Designing a minibinder against ATP synthase subunit delta

The surface this binder covers is a mostly helical patch on ATP synthase subunit delta from Protochlamydia. It is largely nonpolar, built from leucine, isoleucine and phenylalanine, with charged side chains alongside.

Target sequence: MIAKGVSLRYSKALVDIATNPEQIKSHLLALEEFVGILETIPKLKELLFDPHLSTLTKKSILQRLFKDRLDETILNFLFVLIEKNRFKYIVDIRKEYHRLAKKRLGILEVRLLTAVSVSDIPQEKVRIKLQKTYQKEVEIQNVVNPDIVGGMILIMDHQIFDNSVKKRLAKLKVSLLTAKV

Starting binder, 75 residues: MSPRHRRRVEEGETALNVHIVWVELLKLFKKKAKKAAKGGSPAAIRNYRNYKRMYKREKKRLKRAKKAQKAFVAQ

Structure prediction before any mutation:
Amino acid sequence: MIAKGVSLRYSKALVDIATNPEQIKSHLLALEEFVGILETIPKLKELLFDPHLSTLTKKSILQRLFKDRLDETILNFLFVLIEKNRFKYIVDIRKEYHRLAKKRLGILEVRLLTAVSVSDIPQEKVRIKLQKTYQKEVEIQNVVNPDIVGGMILIMDHQIFDNSVKKRLAKLKVSLLTAKV
Amino acid sequence: MSPRHRRRVEEGETALNVHIVWVELLKLFKKKAKKAAKGGSPAAIRNYRNYKRMYKREKKRLKRAKKAQKAFVAQ
């Protein structure tokens, strides 16, 4: 509860620093890269979380390792987290930032569940239809689930569409609505 | 152990740990550069060779730094 509120506040602040969509994309990539490095190099996490190291020392370590290798805005953001003793929330901050950044960019992330893998051409057709329907850029990830009986399932921001059944019901509903003139 | 010696031991261990992280980071950069070089671009191949060279050099320097720190702690 408290950690989620803190993570949201810092993530909002980082989104608000960006002045255009290209900065949001750059900051998103840099933050994702940094957290990925933390997860890949446990010794770095140990150093940055060590309560016996001063904030000055931790900032010096980050500067030495990442100067000119990490986006300057992201590096400065990490310095602020260290100064405020909020670095422990870095993974949660990245998670919330990813969500807010994609929302600000107008990108709808969609998982496409199918019984078998779907090639690029059918995926592109679905992406185009979703883009027209929702007026947003759409990114699709195909996830194979052999237990699906025909058709596909779309997962978008906690919404589920069973296209094989829902499409037939949607056609009937639209027909009835247009007949009500 | 004197307070001065203890402080210098701790500073040396921190510097060694930072060097360990640098070597691991170079290993990660080398791996990423190797993947990019599979495309055959001369620039990507040079970048991979540079990271490979840096990684090997810093790995050797780290081995010597570990030996020196161990000897200093034993004083």

The binder's first helix lies across the patch, setting Val18, Val21, Trp22 and Leu25 against the target's Ile37, Ile41, Leu44, Ile61, Leu65 and Phe66. The target's charged residues here include Glu33, Lys43 and Arg69. Every structure and outcome below comes from computation, and none has been measured. Each mutant is compared with the baseline, the best design so far.

The first mutant, L25R, is predicted to bind far more weakly, and the starting design remains the baseline. Binder Leu25 rests against target Ile37, Ile41 and Phe66, whereas with arginine the binder cannot be placed reliably. The likely cost is burying a charge among side chains that cannot replace its surrounding water.

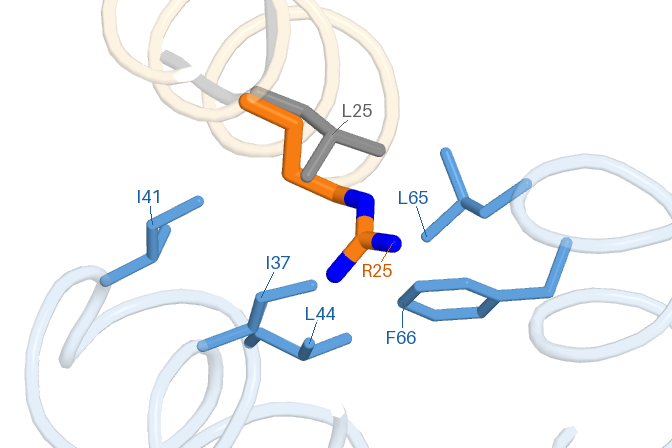
L25R overlaid on the baseline pose, with the old side chain gray, the new one orange, and target Ile37, Ile41, Leu44, Leu65 and Phe66 blue. Here and below, any dashes link polar atoms that lie close in one sampled model; the text goes by what most predictions agree on, which may be fewer bonds.

With E10R, the design is predicted to bind more tightly, and this mutant becomes the baseline. Position 10, early in the first helix, makes no lasting contact with the target as either glutamate or arginine. Long-range electrostatics or an effect on the helix could be involved, but the contacts do not explain the gain.

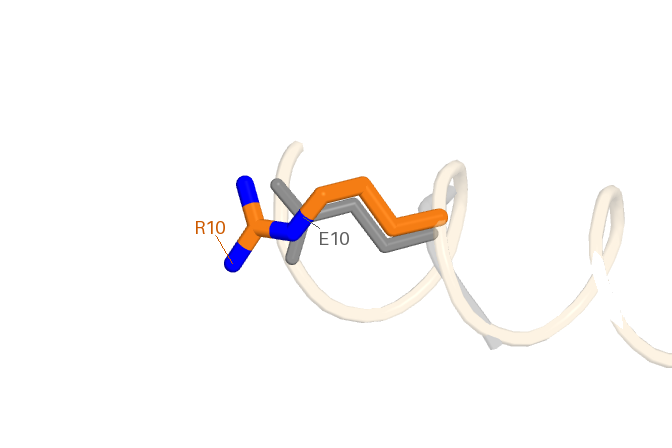
E10R, with no target residue near enough to draw.

L25E is predicted to bind much more weakly and is dropped. Leucine's packing against target Ile37, Ile41, Leu65 and Phe66 gives way to an uncertain binding mode. Since both signs of charge fail here, the site appears to need a nonpolar side chain.

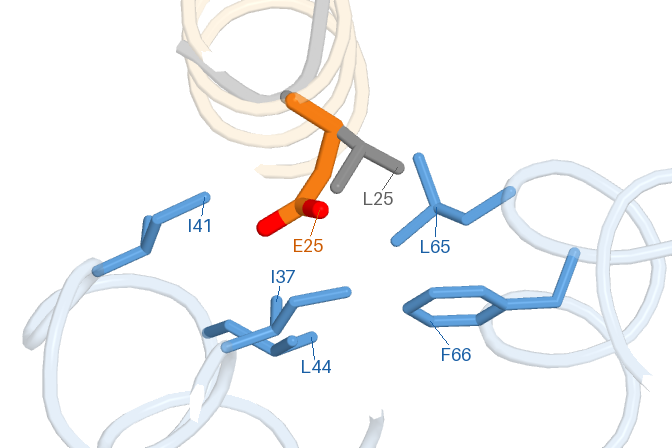
L25E overlaid on the baseline pose, among target Ile37, Ile41, Leu44, Leu65 and Phe66.

Combining R10W and N17G gives a mutant predicted to bind far more weakly, so neither is kept. In the baseline, Arg10 has no stable partner on the target, while Asn17 lies against target Lys43 and Leu47. The mutant has no dependable placement. Glycine removes a side chain and can loosen a helix, and tryptophan replaces a charge with a bulky ring, so either could be responsible.

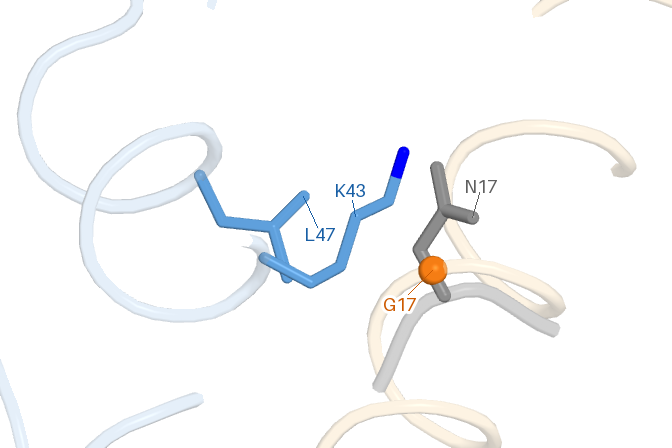
N17G beside target Lys43 and Leu47.

E24A is predicted to bind more tightly and is carried forward. Glutamate and alanine both touch target Ile41 from the first helix. Alanine probably helps by keeping that contact without holding a charge beside a nonpolar residue, and it also favors helix formation.

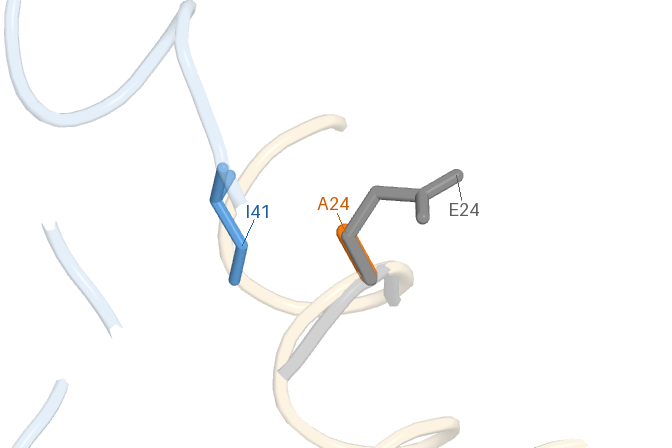
E24A beside target Ile41.

The pair W22L and A24L is predicted to bind more weakly, leaving the baseline as it is. Binder Trp22 spans target Leu65 and Arg69, but leucine reaches only Leu65. Leu24 still meets target Ile41, and new contacts form from binder Ile20 to target Lys43 and from binder Phe29 to target Ile37. Losing the broad indole ring may outweigh these additions, though extra bulk at position 24 could also matter.

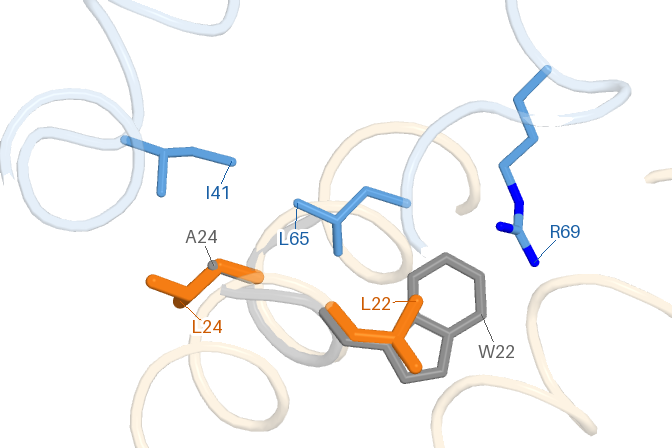
W22L and A24L with target Ile41, Leu65 and Arg69.

When F29W and K32R are made together, the design is predicted to bind more tightly, and both enter the baseline. Binder Phe29 lies against target Arg69, and the larger tryptophan reaches Phe66 as well. Arg32 preserves the salt bridge that lysine makes with target Glu33, while binder Leu28 loses touch with target Thr40 and Ile41. Wider aromatic packing is a plausible source of the gain, but this mutant does not separate the substitutions.

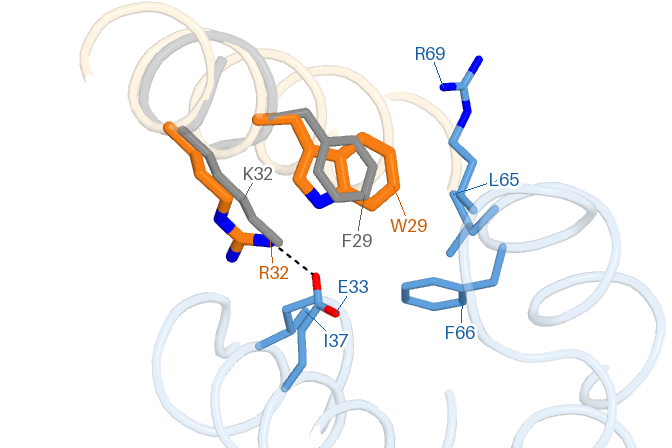
F29W and K32R with target Glu33, Ile37, Leu65, Phe66 and Arg69.

V18M with Y51F is predicted to bind more weakly and is set aside. Methionine keeps valine's contact with target Ile61 and extends to Arg64. On the binder's second helix, Tyr51 grazes target Arg69, whereas Phe51 makes no persistent contact. The longer, more flexible methionine may fit less well, although either substitution could carry the cost.

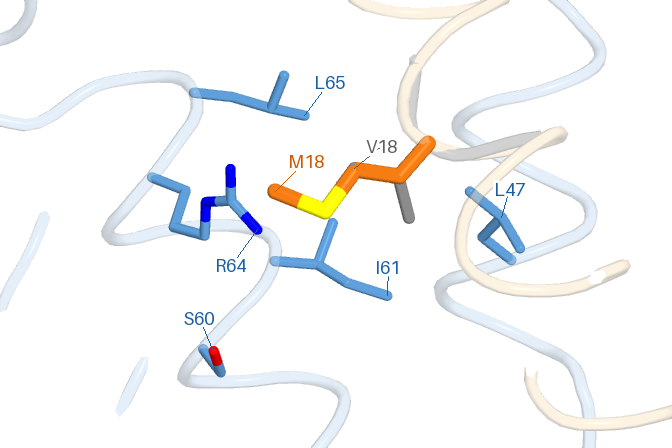
V18M among target Leu47, Ser60, Ile61, Arg64 and Leu65.

L25W leaves predicted binding about the same, so leucine stays. Tryptophan covers the same target residues, Ile37, Ile41, Leu65 and Phe66, and adds Arg69. Its neighbors adjust: binder Val21 loses target Ile41 and Leu65, Trp22 trades target Arg69 for Arg64, and Ile20 gains target Lys43. The site seems to accept a larger nonpolar group, with gains offset by disturbed packing nearby.

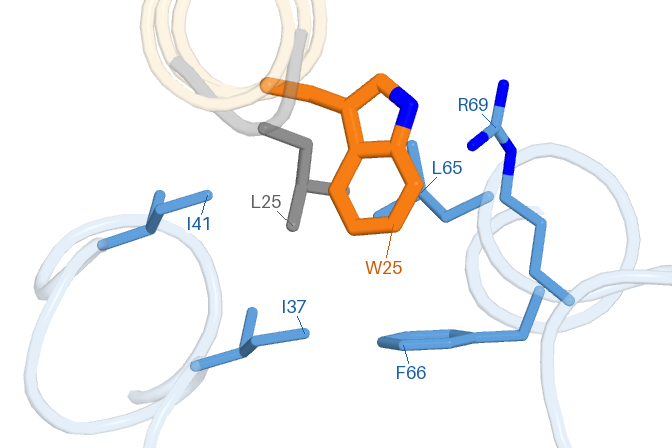
L25W among target Ile37, Ile41, Leu65, Phe66 and Arg69.

On its own, N17G is predicted to bind about as tightly as the baseline and is not adopted. Glycine only brushes target Lys43 and Leu47, where asparagine packs against them, but binder Ile20 now meets Lys43 and may compensate. This points to R10W, or the combination, as the cause of the earlier loss, although the baseline has changed since then.

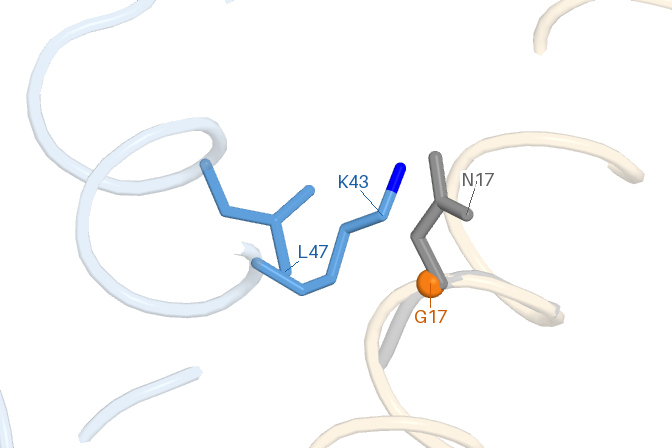
N17G with target Lys43 and Leu47.

Pairing T14I with N17G also makes little difference to predicted binding, and the baseline stands. Threonine and isoleucine both contact Leu53 in a target loop. Gly17 again has only a light touch on target Lys43 and Leu47, while binder Val18 gains target Leu65 and Ile20 gains target Lys43. A more hydrophobic residue at position 14 brings no evident benefit.

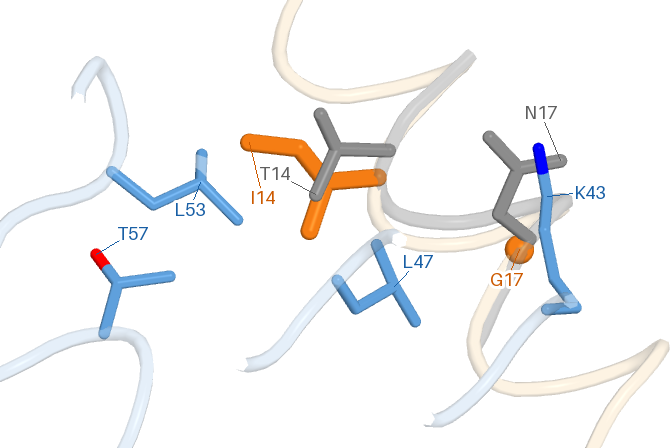
T14I and N17G with target Lys43, Leu47, Leu53 and Thr57.

Predicted binding is essentially unchanged by R32V, and arginine is retained. Valine gives up the salt bridge to target Glu33, and binder Trp22 loses target Arg69. The bridge seems to contribute little, perhaps because pairing charges scarcely repays the cost of drawing them out of water.

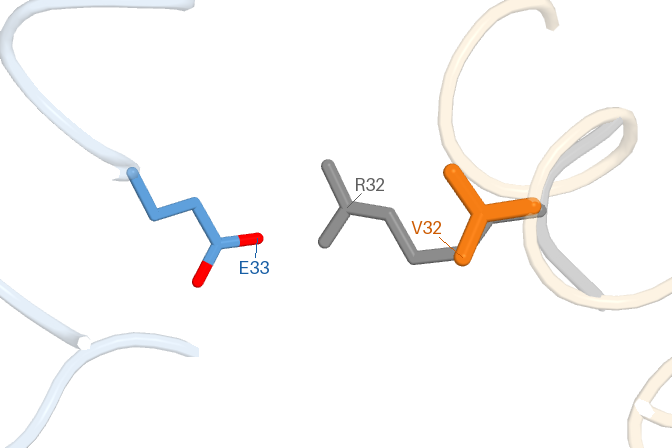
R32V beside target Glu33.

Y51F alone is predicted to bind much like the baseline, which keeps its tyrosine. Without the hydroxyl, the ring goes from grazing target Arg69 to lying against it, while binder Trp22 loses that same residue. This neutral result suggests that V18M, alone or through the pairing, accounts for the earlier setback.

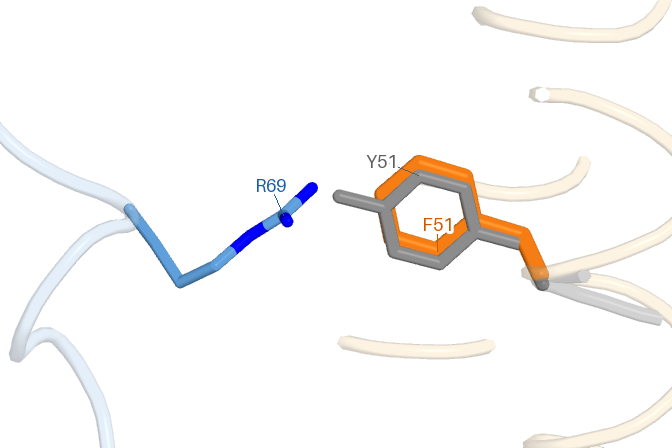
Y51F beside target Arg69.

W29V is predicted to bind far more weakly, so tryptophan remains. Valine loses the ring's contacts with target Phe66 and Arg69, and binder Leu25 also parts from Phe66. The large ring apparently both covers this end of the patch and supports its neighbor's packing, and a short branched side chain lacks the reach.

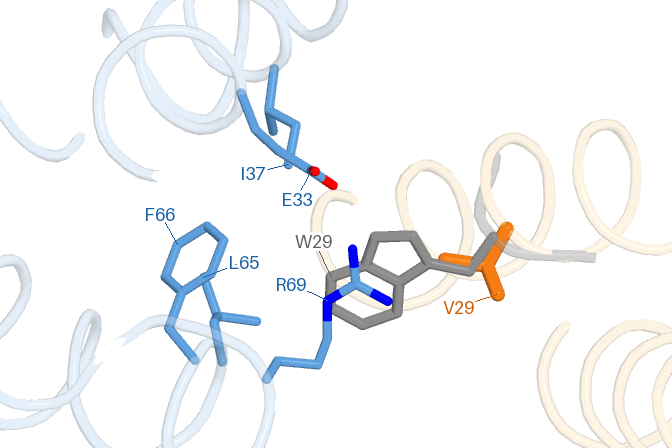
W29V with target Glu33, Ile37, Leu65, Phe66 and Arg69.

For M54D, predicted binding hardly moves, and the substitution is not kept. Met54, on the binder's second helix, only skims target Arg69, and aspartate forms no lasting contact. An opposite charge in the vicinity does not guarantee a salt bridge.

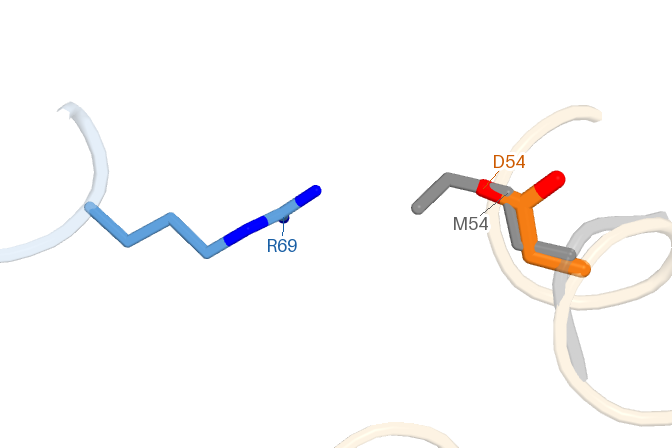
M54D near target Arg69.

Together, N17F and V18K give a mutant predicted to bind much more weakly, and both are discarded. In the baseline, Asn17 meets target Lys43 and Leu47, and Val18 meets target Ile61. The mutant cannot be positioned with confidence. A lysine charge against isoleucine is a likely penalty, but crowding by phenylalanine may contribute.

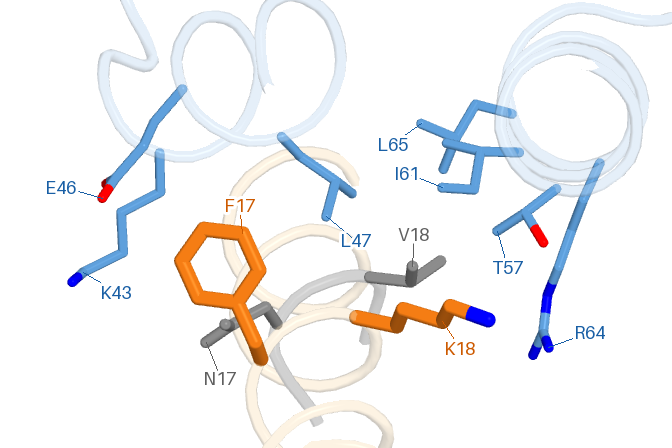
N17F and V18K with target residues including Lys43, Leu47, Ile61 and Arg64.

The best design overall carries E10R, E24A, F29W and K32R. It is predicted to bind far more tightly than the starting binder, with a confidently modelled interface.

Final sequence: MSPRHRRRVREGETALNVHIVWVALLKLWKKRAKKAAKGGSPAAIRNYRNYKRMYKREKKRLKRAKKAQKAFVAQ

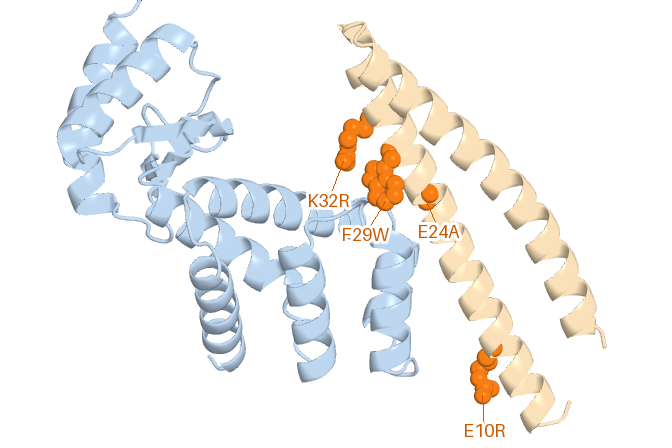
The final complex, with the target pale blue, the binder pale orange, and side chains that differ from the start as orange spheres.

Against this target, the predictions favor a helix with a continuous nonpolar face, carried by binder Val18, Val21, Trp22, Leu25 and Trp29. Position 25 needs a hydrophobic side chain, with leucine and tryptophan doing about equally well. Position 29 favors a large aromatic ring that reaches target Phe66 and Arg69, and position 24 does better with alanine than glutamate beside target Ile41. Val18 and Trp22 seem worth keeping, though that evidence comes from paired substitutions, and the case for Val21 rests on its contacts alone.

Binder positions 14, 17, 32, 51 and 54 each tolerate some change, and arginine is favored over glutamate at position 10 despite having no stable contact. The predictions argue against a charge at position 25, and probably at 18, and against shrinking the ring at 29 to a small side chain.